# A nanobody against Methanocella CutA1

The target was the CutA1 divalent ion tolerance protein from Methanocella.

Target sequence: MFSVVYIICRDMEEAGRIARALVEERLVACANCDVVRSVYRWGGRIEEDSEVSIVCKTTTDRVPEVVKRVKEMHSYELPCITWWSLDGGYQPYLDWVREETLPGHETKGR

Starting nanobody, numbered sequentially along the chain: QVQLQESGGGLVQPGGSLRLSCAASGFTISKATMSWVRQAPGEGREWVSDILRRSDRTFYADSVKGRFTIARDNVKNTLYLLMDSLKSDDTAVYYCARNIDPHGSRRAHMFSHWGQGTQVTVSS

Predicted starting complex, target first:
Amino acid sequence: MFSVVYIICRDMEEAGRIARALVEERLVACANCDVVRSVYRWGGRIEEDSEVSIVCKTTTDRVPEVVKRVKEMHSYELPCITWWSLDGGYQPYLDWVREETLPGHETKGR
Amino acid sequence: QVQLQESGGGLVQPGGSLRLSCAASGFTISKATMSWVRQAPGEGREWVSDILRRSDRTFYADSVKGRFTIARDNVKNTLYLLMDSLKSDDTAVYYCARNIDPHGSRRAHMFSHWGQGTQVTVSS
């Protein structure tokens, strides 16, 4: 089965480093990075910040390894790392996600 | 049991240098994002510098960029602030701080763990 992993980072440099590592290590097939406005309660106040989200697509069985790897790299001590299962998708895309998340996988040719 | 103890402050003339230390106990300093924050008399607290966990990236307020250097010694579990080219505007109580909020905020009122502070006075 397939999952989306959602991660919040301090800035685009951190998000880019984490996203690149996850793809290079074949823990996710792809990662999208986007600037977001965060609104949250802390210390009795409502705070607002700019942060960067990473949206990853991977197989559900890889999620524990993604979480571990992100914790190792993340500058926050309590980072947002959440995920949800996909109910479905365009099947050729999902096939690609599975292929790109196999350790040591070789893409079959033409 | 988290404790932070600053030291190394003192009286220094303009253009002088100081090294502040922050001894940490109750946690491993390399696994935390650590900050220096200062408060001048009669003023609010001002964020000065960060060093990030894991990546060791550093950030500085514009007012100190190029003059101050943040560093940590993982063996001694100690955070440092090397201050060069000191100005009268740098006169303040300096605190080391740790913030565990889930957004890594740098606004001074959001830090939840503080040391007792060390006084730096820059005057001729």

Every verdict here rests on a predicted interface, with structures and outcomes alike computed rather than measured.

## Hydrogen bonds to the target's loops

The first round, p.Gly104Arg in CDR3, was computed to be unfavorable. The glycine's backbone had hydrogen-bonded to target Arg10, and the variant could not be placed reliably. A long, positive side chain may have been hard to fit beside that arginine. The starting nanobody remained the working design.

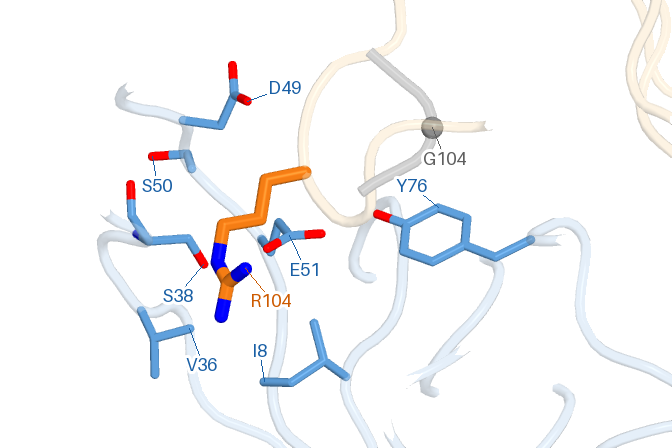
The p.Gly104Arg variant laid onto the earlier pose, with the old residue gray, the new one orange and target residues, including Asp49, Glu51 and Tyr76, blue. Each close-up shows one of several predicted models, with close polar atoms joined by dashes; the description keeps to bonds found in a majority of the models.

In CDR1, p.Thr33Lys was predicted to be severely damaging and was dropped. Threonine had hydrogen-bonded to the backbone of target Ser75, whereas lysine left the binding mode uncertain. Lysine can donate hydrogen bonds too, but it was probably too long to make this one.

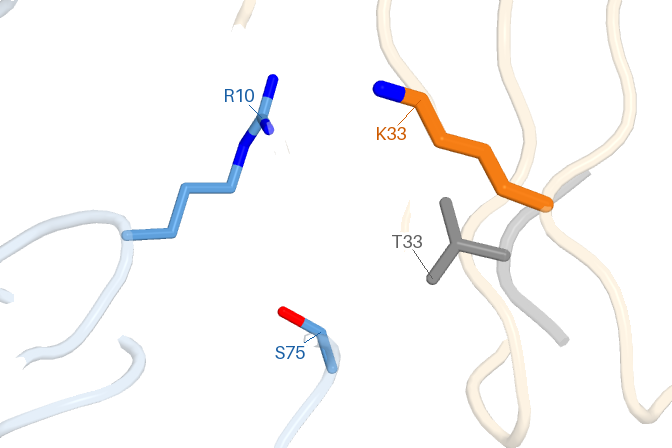
The p.Thr33Lys change beside target Arg10 and Ser75.

## The salt bridges of CDR3

Next came p.Arg107Tyr, computed to be strongly unfavorable and not kept. The arginine had formed salt bridges with target Glu47 and Asp49. No dependable complex emerged with tyrosine, whose neutral ring presumably could not replace a positive charge facing this acidic patch.

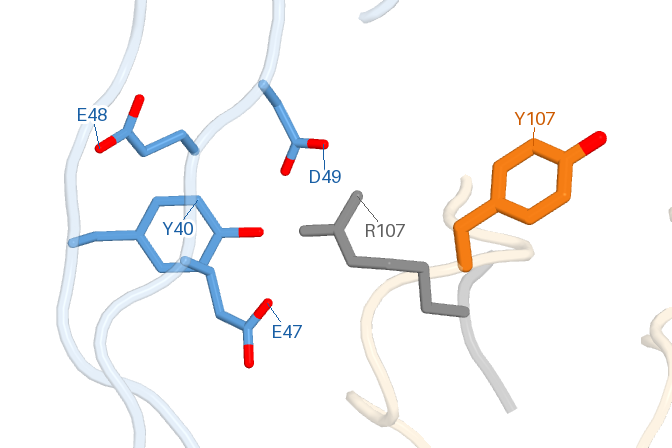
The p.Arg107Tyr variant laid onto the earlier pose, near target Tyr40, Glu47, Glu48 and Asp49.

Round four, p.Arg98Asn, was predicted to be damaging, so the arginine stayed. It had paired with target Glu77 in a salt bridge, which the shorter, uncharged asparagine cannot form. The variant's own contacts were too uncertain to interpret.

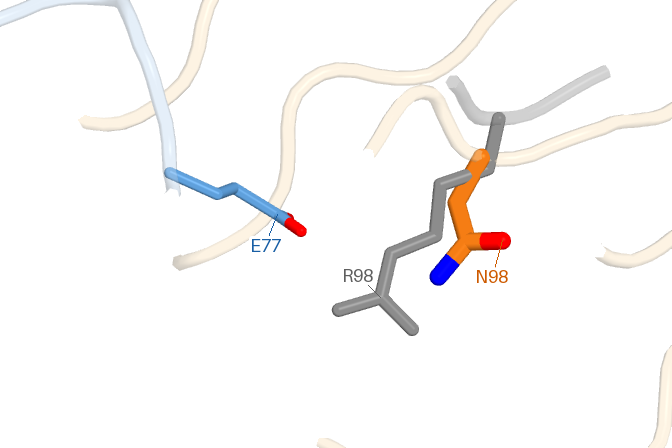
The p.Arg98Asn change with target Glu77.

At the same position, p.Arg98Gly was computed to be highly unfavorable and was discarded. Again the partner for target Glu77 was gone, and the modelled complex was unreliable. Removing the side chain altogether may also have loosened the base of CDR3.

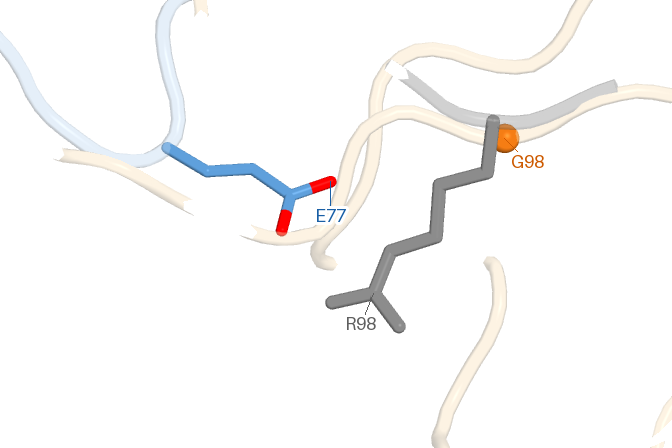
The p.Arg98Gly variant laid onto the earlier pose, with target Glu77.

## CDR2 around target Ser75

The change p.Arg53His was predicted to be damaging and was set aside. Arginine had hydrogen-bonded to the backbones of target Lys71, His74 and Tyr76 while resting against Ser75 and Glu77. The variant had no trustworthy placement, but histidine likely lacked the reach and the array of donors to serve that stretch of backbone.

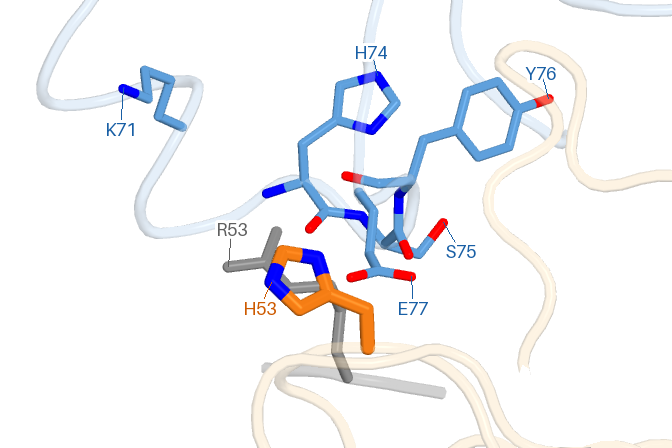
The p.Arg53His change among target Lys71, His74, Ser75, Tyr76 and Glu77.

One position earlier, p.Leu52Phe was computed to be very unfavorable. Leucine had nestled against target Arg10 and Ser75, and with phenylalanine the nanobody's position became doubtful. The aromatic ring may have been too bulky for the space. The working design was still the starting sequence.

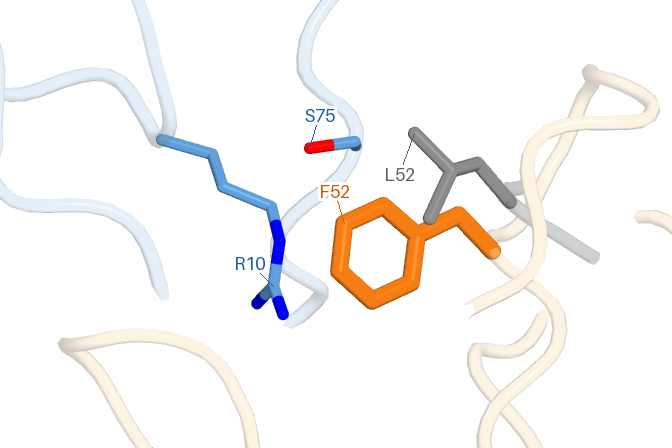
The p.Leu52Phe change beside target Arg10 and Ser75.

## Around target Trp42, Glu77 and Arg10

Round eight, p.Asp101Gly in CDR3, was predicted to be advantageous and entered the working design. Aspartate had lain against target Trp42, while glycine only grazed target Trp42, Tyr76, Glu77 and Leu78. Binder His103 also lost its backbone hydrogen bond to target Tyr76, so the contacts did not explain the gain. Possibly it helped to remove a negative charge near target Glu77, or to let the loop bend more freely.

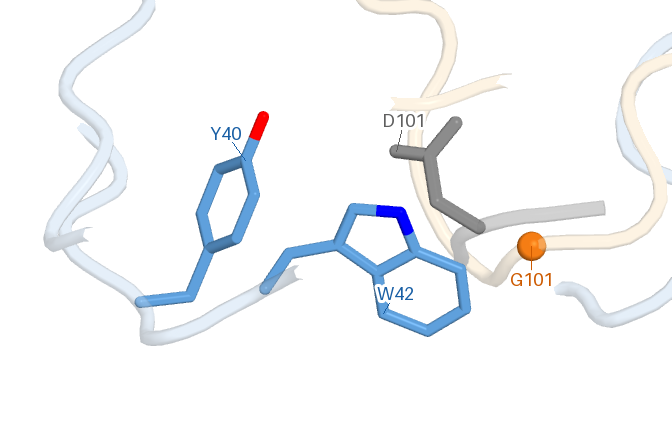
The p.Asp101Gly change near target Tyr40 and Trp42.

On that background, p.Asn99Arg in CDR3 was predicted to be tolerated, with no gain to carry forward. Both side chains merely brushed target Glu77, so the added charge found no salt bridge. Elsewhere, binder Phe59 lost its packing against target Arg10.

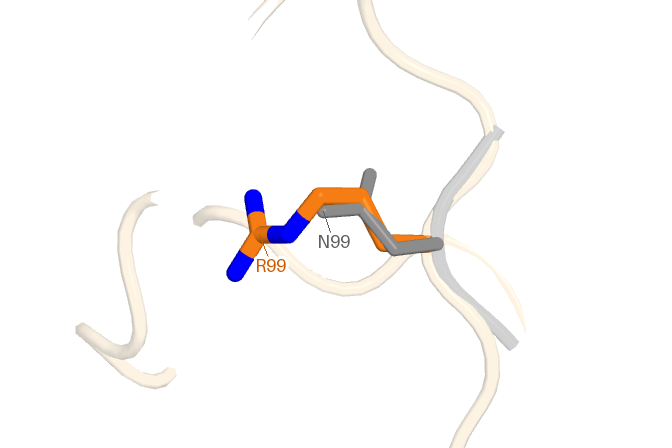
The p.Asn99Arg change, with no target residue close enough to be drawn.

Back in CDR1, p.Ala32Tyr was computed to be unfavorable, and alanine was retained. Tyrosine pressed against target Glu77, which alanine had scarcely reached. More contact does not itself explain a loss, though the ring may have crowded the glutamate or shielded it from water.

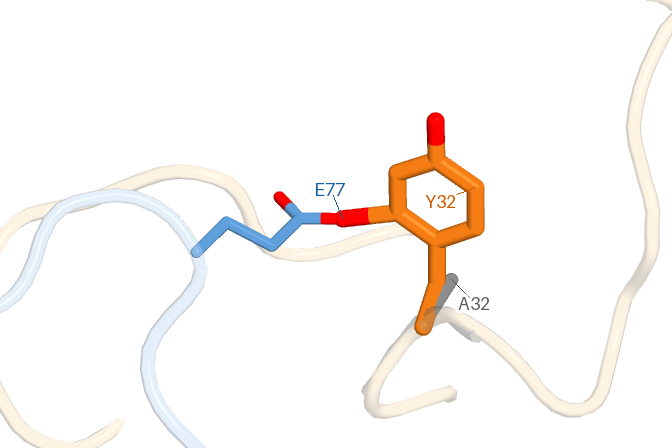
The p.Ala32Tyr change with target Glu77.

In CDR2, p.Leu52Asp was computed to be neutral, so leucine stayed. Aspartate kept the contact with target Ser75 and replaced packing on target Arg10 with a salt bridge, while binder Arg106 no longer sat close to that like charge. However, binder His109 lost its hydrogen bond to target Glu47, and binder Met110 its packing against target Tyr40. These effects may have cancelled.

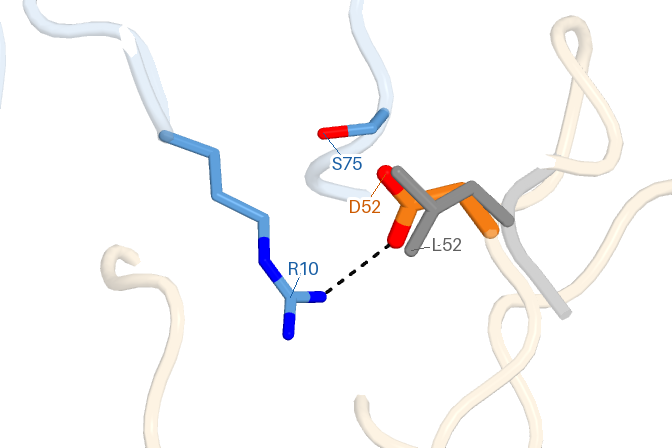
The p.Leu52Asp change beside target Arg10 and Ser75.

Round twelve, p.Asn99Gln, was predicted to be tolerated but was not adopted. The longer amide added a glancing contact with target Arg10 to the one with Glu77. Binder His109 gained a hydrogen bond to target Arg45, without evident benefit.

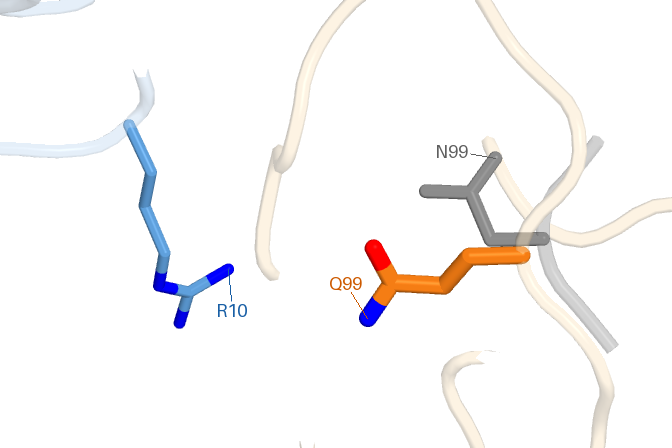
The p.Asn99Gln change with target Arg10.

A hydrophobic replacement, p.Asn99Leu, was likewise computed to be neutral. Leucine traded the faint contact with target Glu77 for packing against target Trp42. Binder His103 also met that ring, and binder Gly101 gained a backbone-to-backbone hydrogen bond with target Leu78. Why these additions brought no advantage was unclear, and asparagine remained.

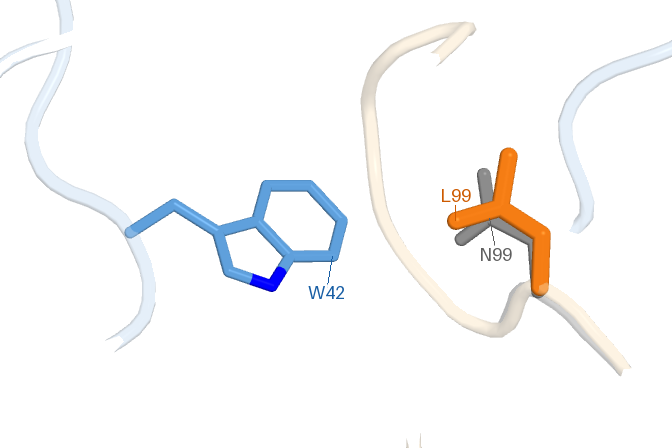
The p.Asn99Leu change with target Trp42.

## CDR3 along the target's strands

The change p.Ser112Thr was computed to be favorable and joined Gly101 in the working design. Serine had made no consistent target contact, whereas threonine leaned on target Trp42. Its extra methyl group plausibly suited the aromatic surface. Meanwhile, binder His109 gained a hydrogen bond to target Arg45, and binder Phe59 stopped packing against target Arg10.

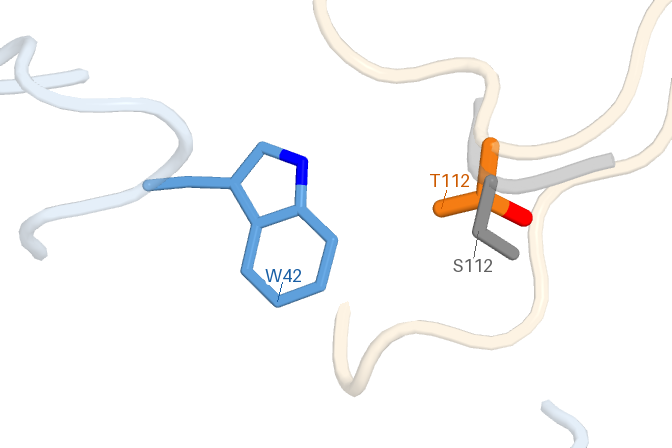
The p.Ser112Thr change with target Trp42.

Nearby, p.Met110Glu was predicted to be damaging and was left behind. Methionine had packed against target Tyr40, Trp42 and Glu47. Glutamate still touched Trp42, made a backbone hydrogen bond to it and hydrogen-bonded to Tyr40, but it brought negative charge close to target Glu47 and Asp49. Repulsion and reduced hydrophobic packing probably outweighed those bonds.

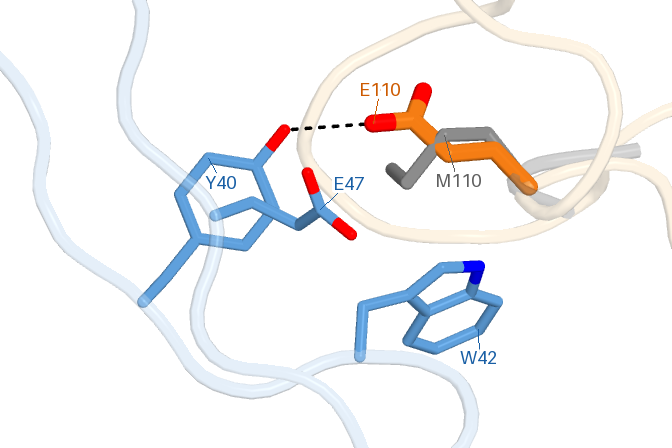
The p.Met110Glu change among target Tyr40, Trp42 and Glu47.

## CDR2 at the end of a target helix

Round sixteen, p.Arg54Asn, was predicted to be advantageous and was carried forward. Arginine had rested on target Glu72 and Met73 and hydrogen-bonded to the Glu72 backbone. Asparagine preserved those contacts and added hydrogen bonds to the backbones of target Lys71 and His74. A compact amide seemed well matched to the backbone groups left exposed where a helix ends.

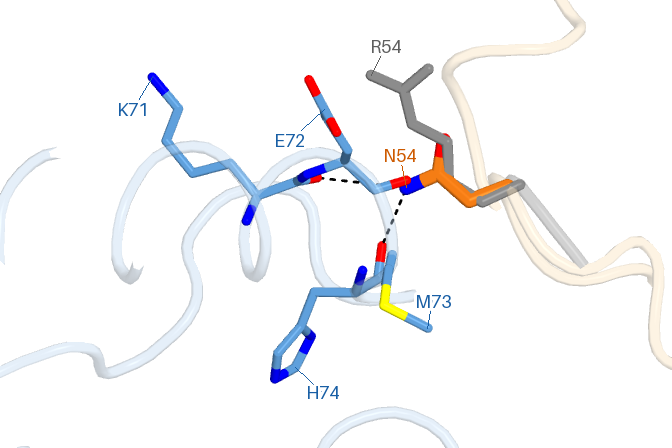
The p.Arg54Asn change beside target Lys71, Glu72, Met73 and His74.

## The whole interface

The best design combined p.Asp101Gly, p.Ser112Thr and p.Arg54Asn. It was computed to be far more favorable than the start, and its interface was predicted with confidence.

Final sequence: QVQLQESGGGLVQPGGSLRLSCAASGFTISKATMSWVRQAPGEGREWVSDILRNSDRTFYADSVKGRFTIARDNVKNTLYLLMDSLKSDDTAVYYCARNIGPHGSRRAHMFTHWGQGTQVTVSS

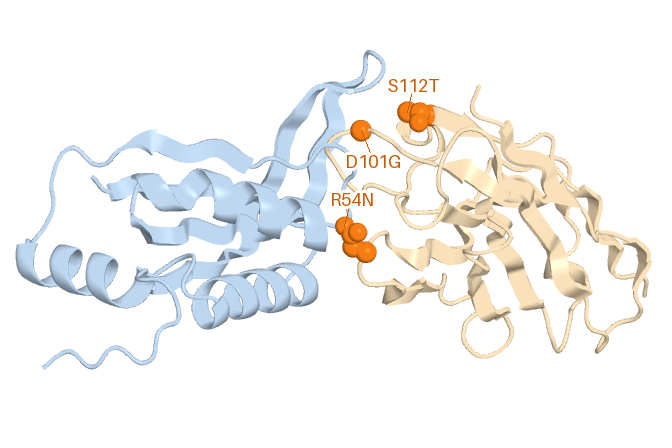
The final complex, with the target pale blue, the binder pale orange and the side chains that differ from the start as orange spheres.

What, then, did this target want? The predictions favored arginines at binder positions 98 and 107, facing target Glu77 and the Glu47–Asp49 patch respectively. They favored hydrogen bonds to the target backbone between Lys71 and Tyr76, supplied by binder Thr33, Arg53 and Asn54. Against target Trp42, they preferred the nonpolar surfaces of binder Met110 and Thr112, and within CDR3 they preferred glycine at 101 and 104 to the alternatives compared. Binder position 52 accepted leucine or aspartate, while position 99 was indifferent to every replacement tried.

The predictions argued against larger side chains at binder positions 32, 33, 52 and 104, against giving up the arginines at 53, 98 and 107, and against a negative charge at 110 beside the target's acidic strand.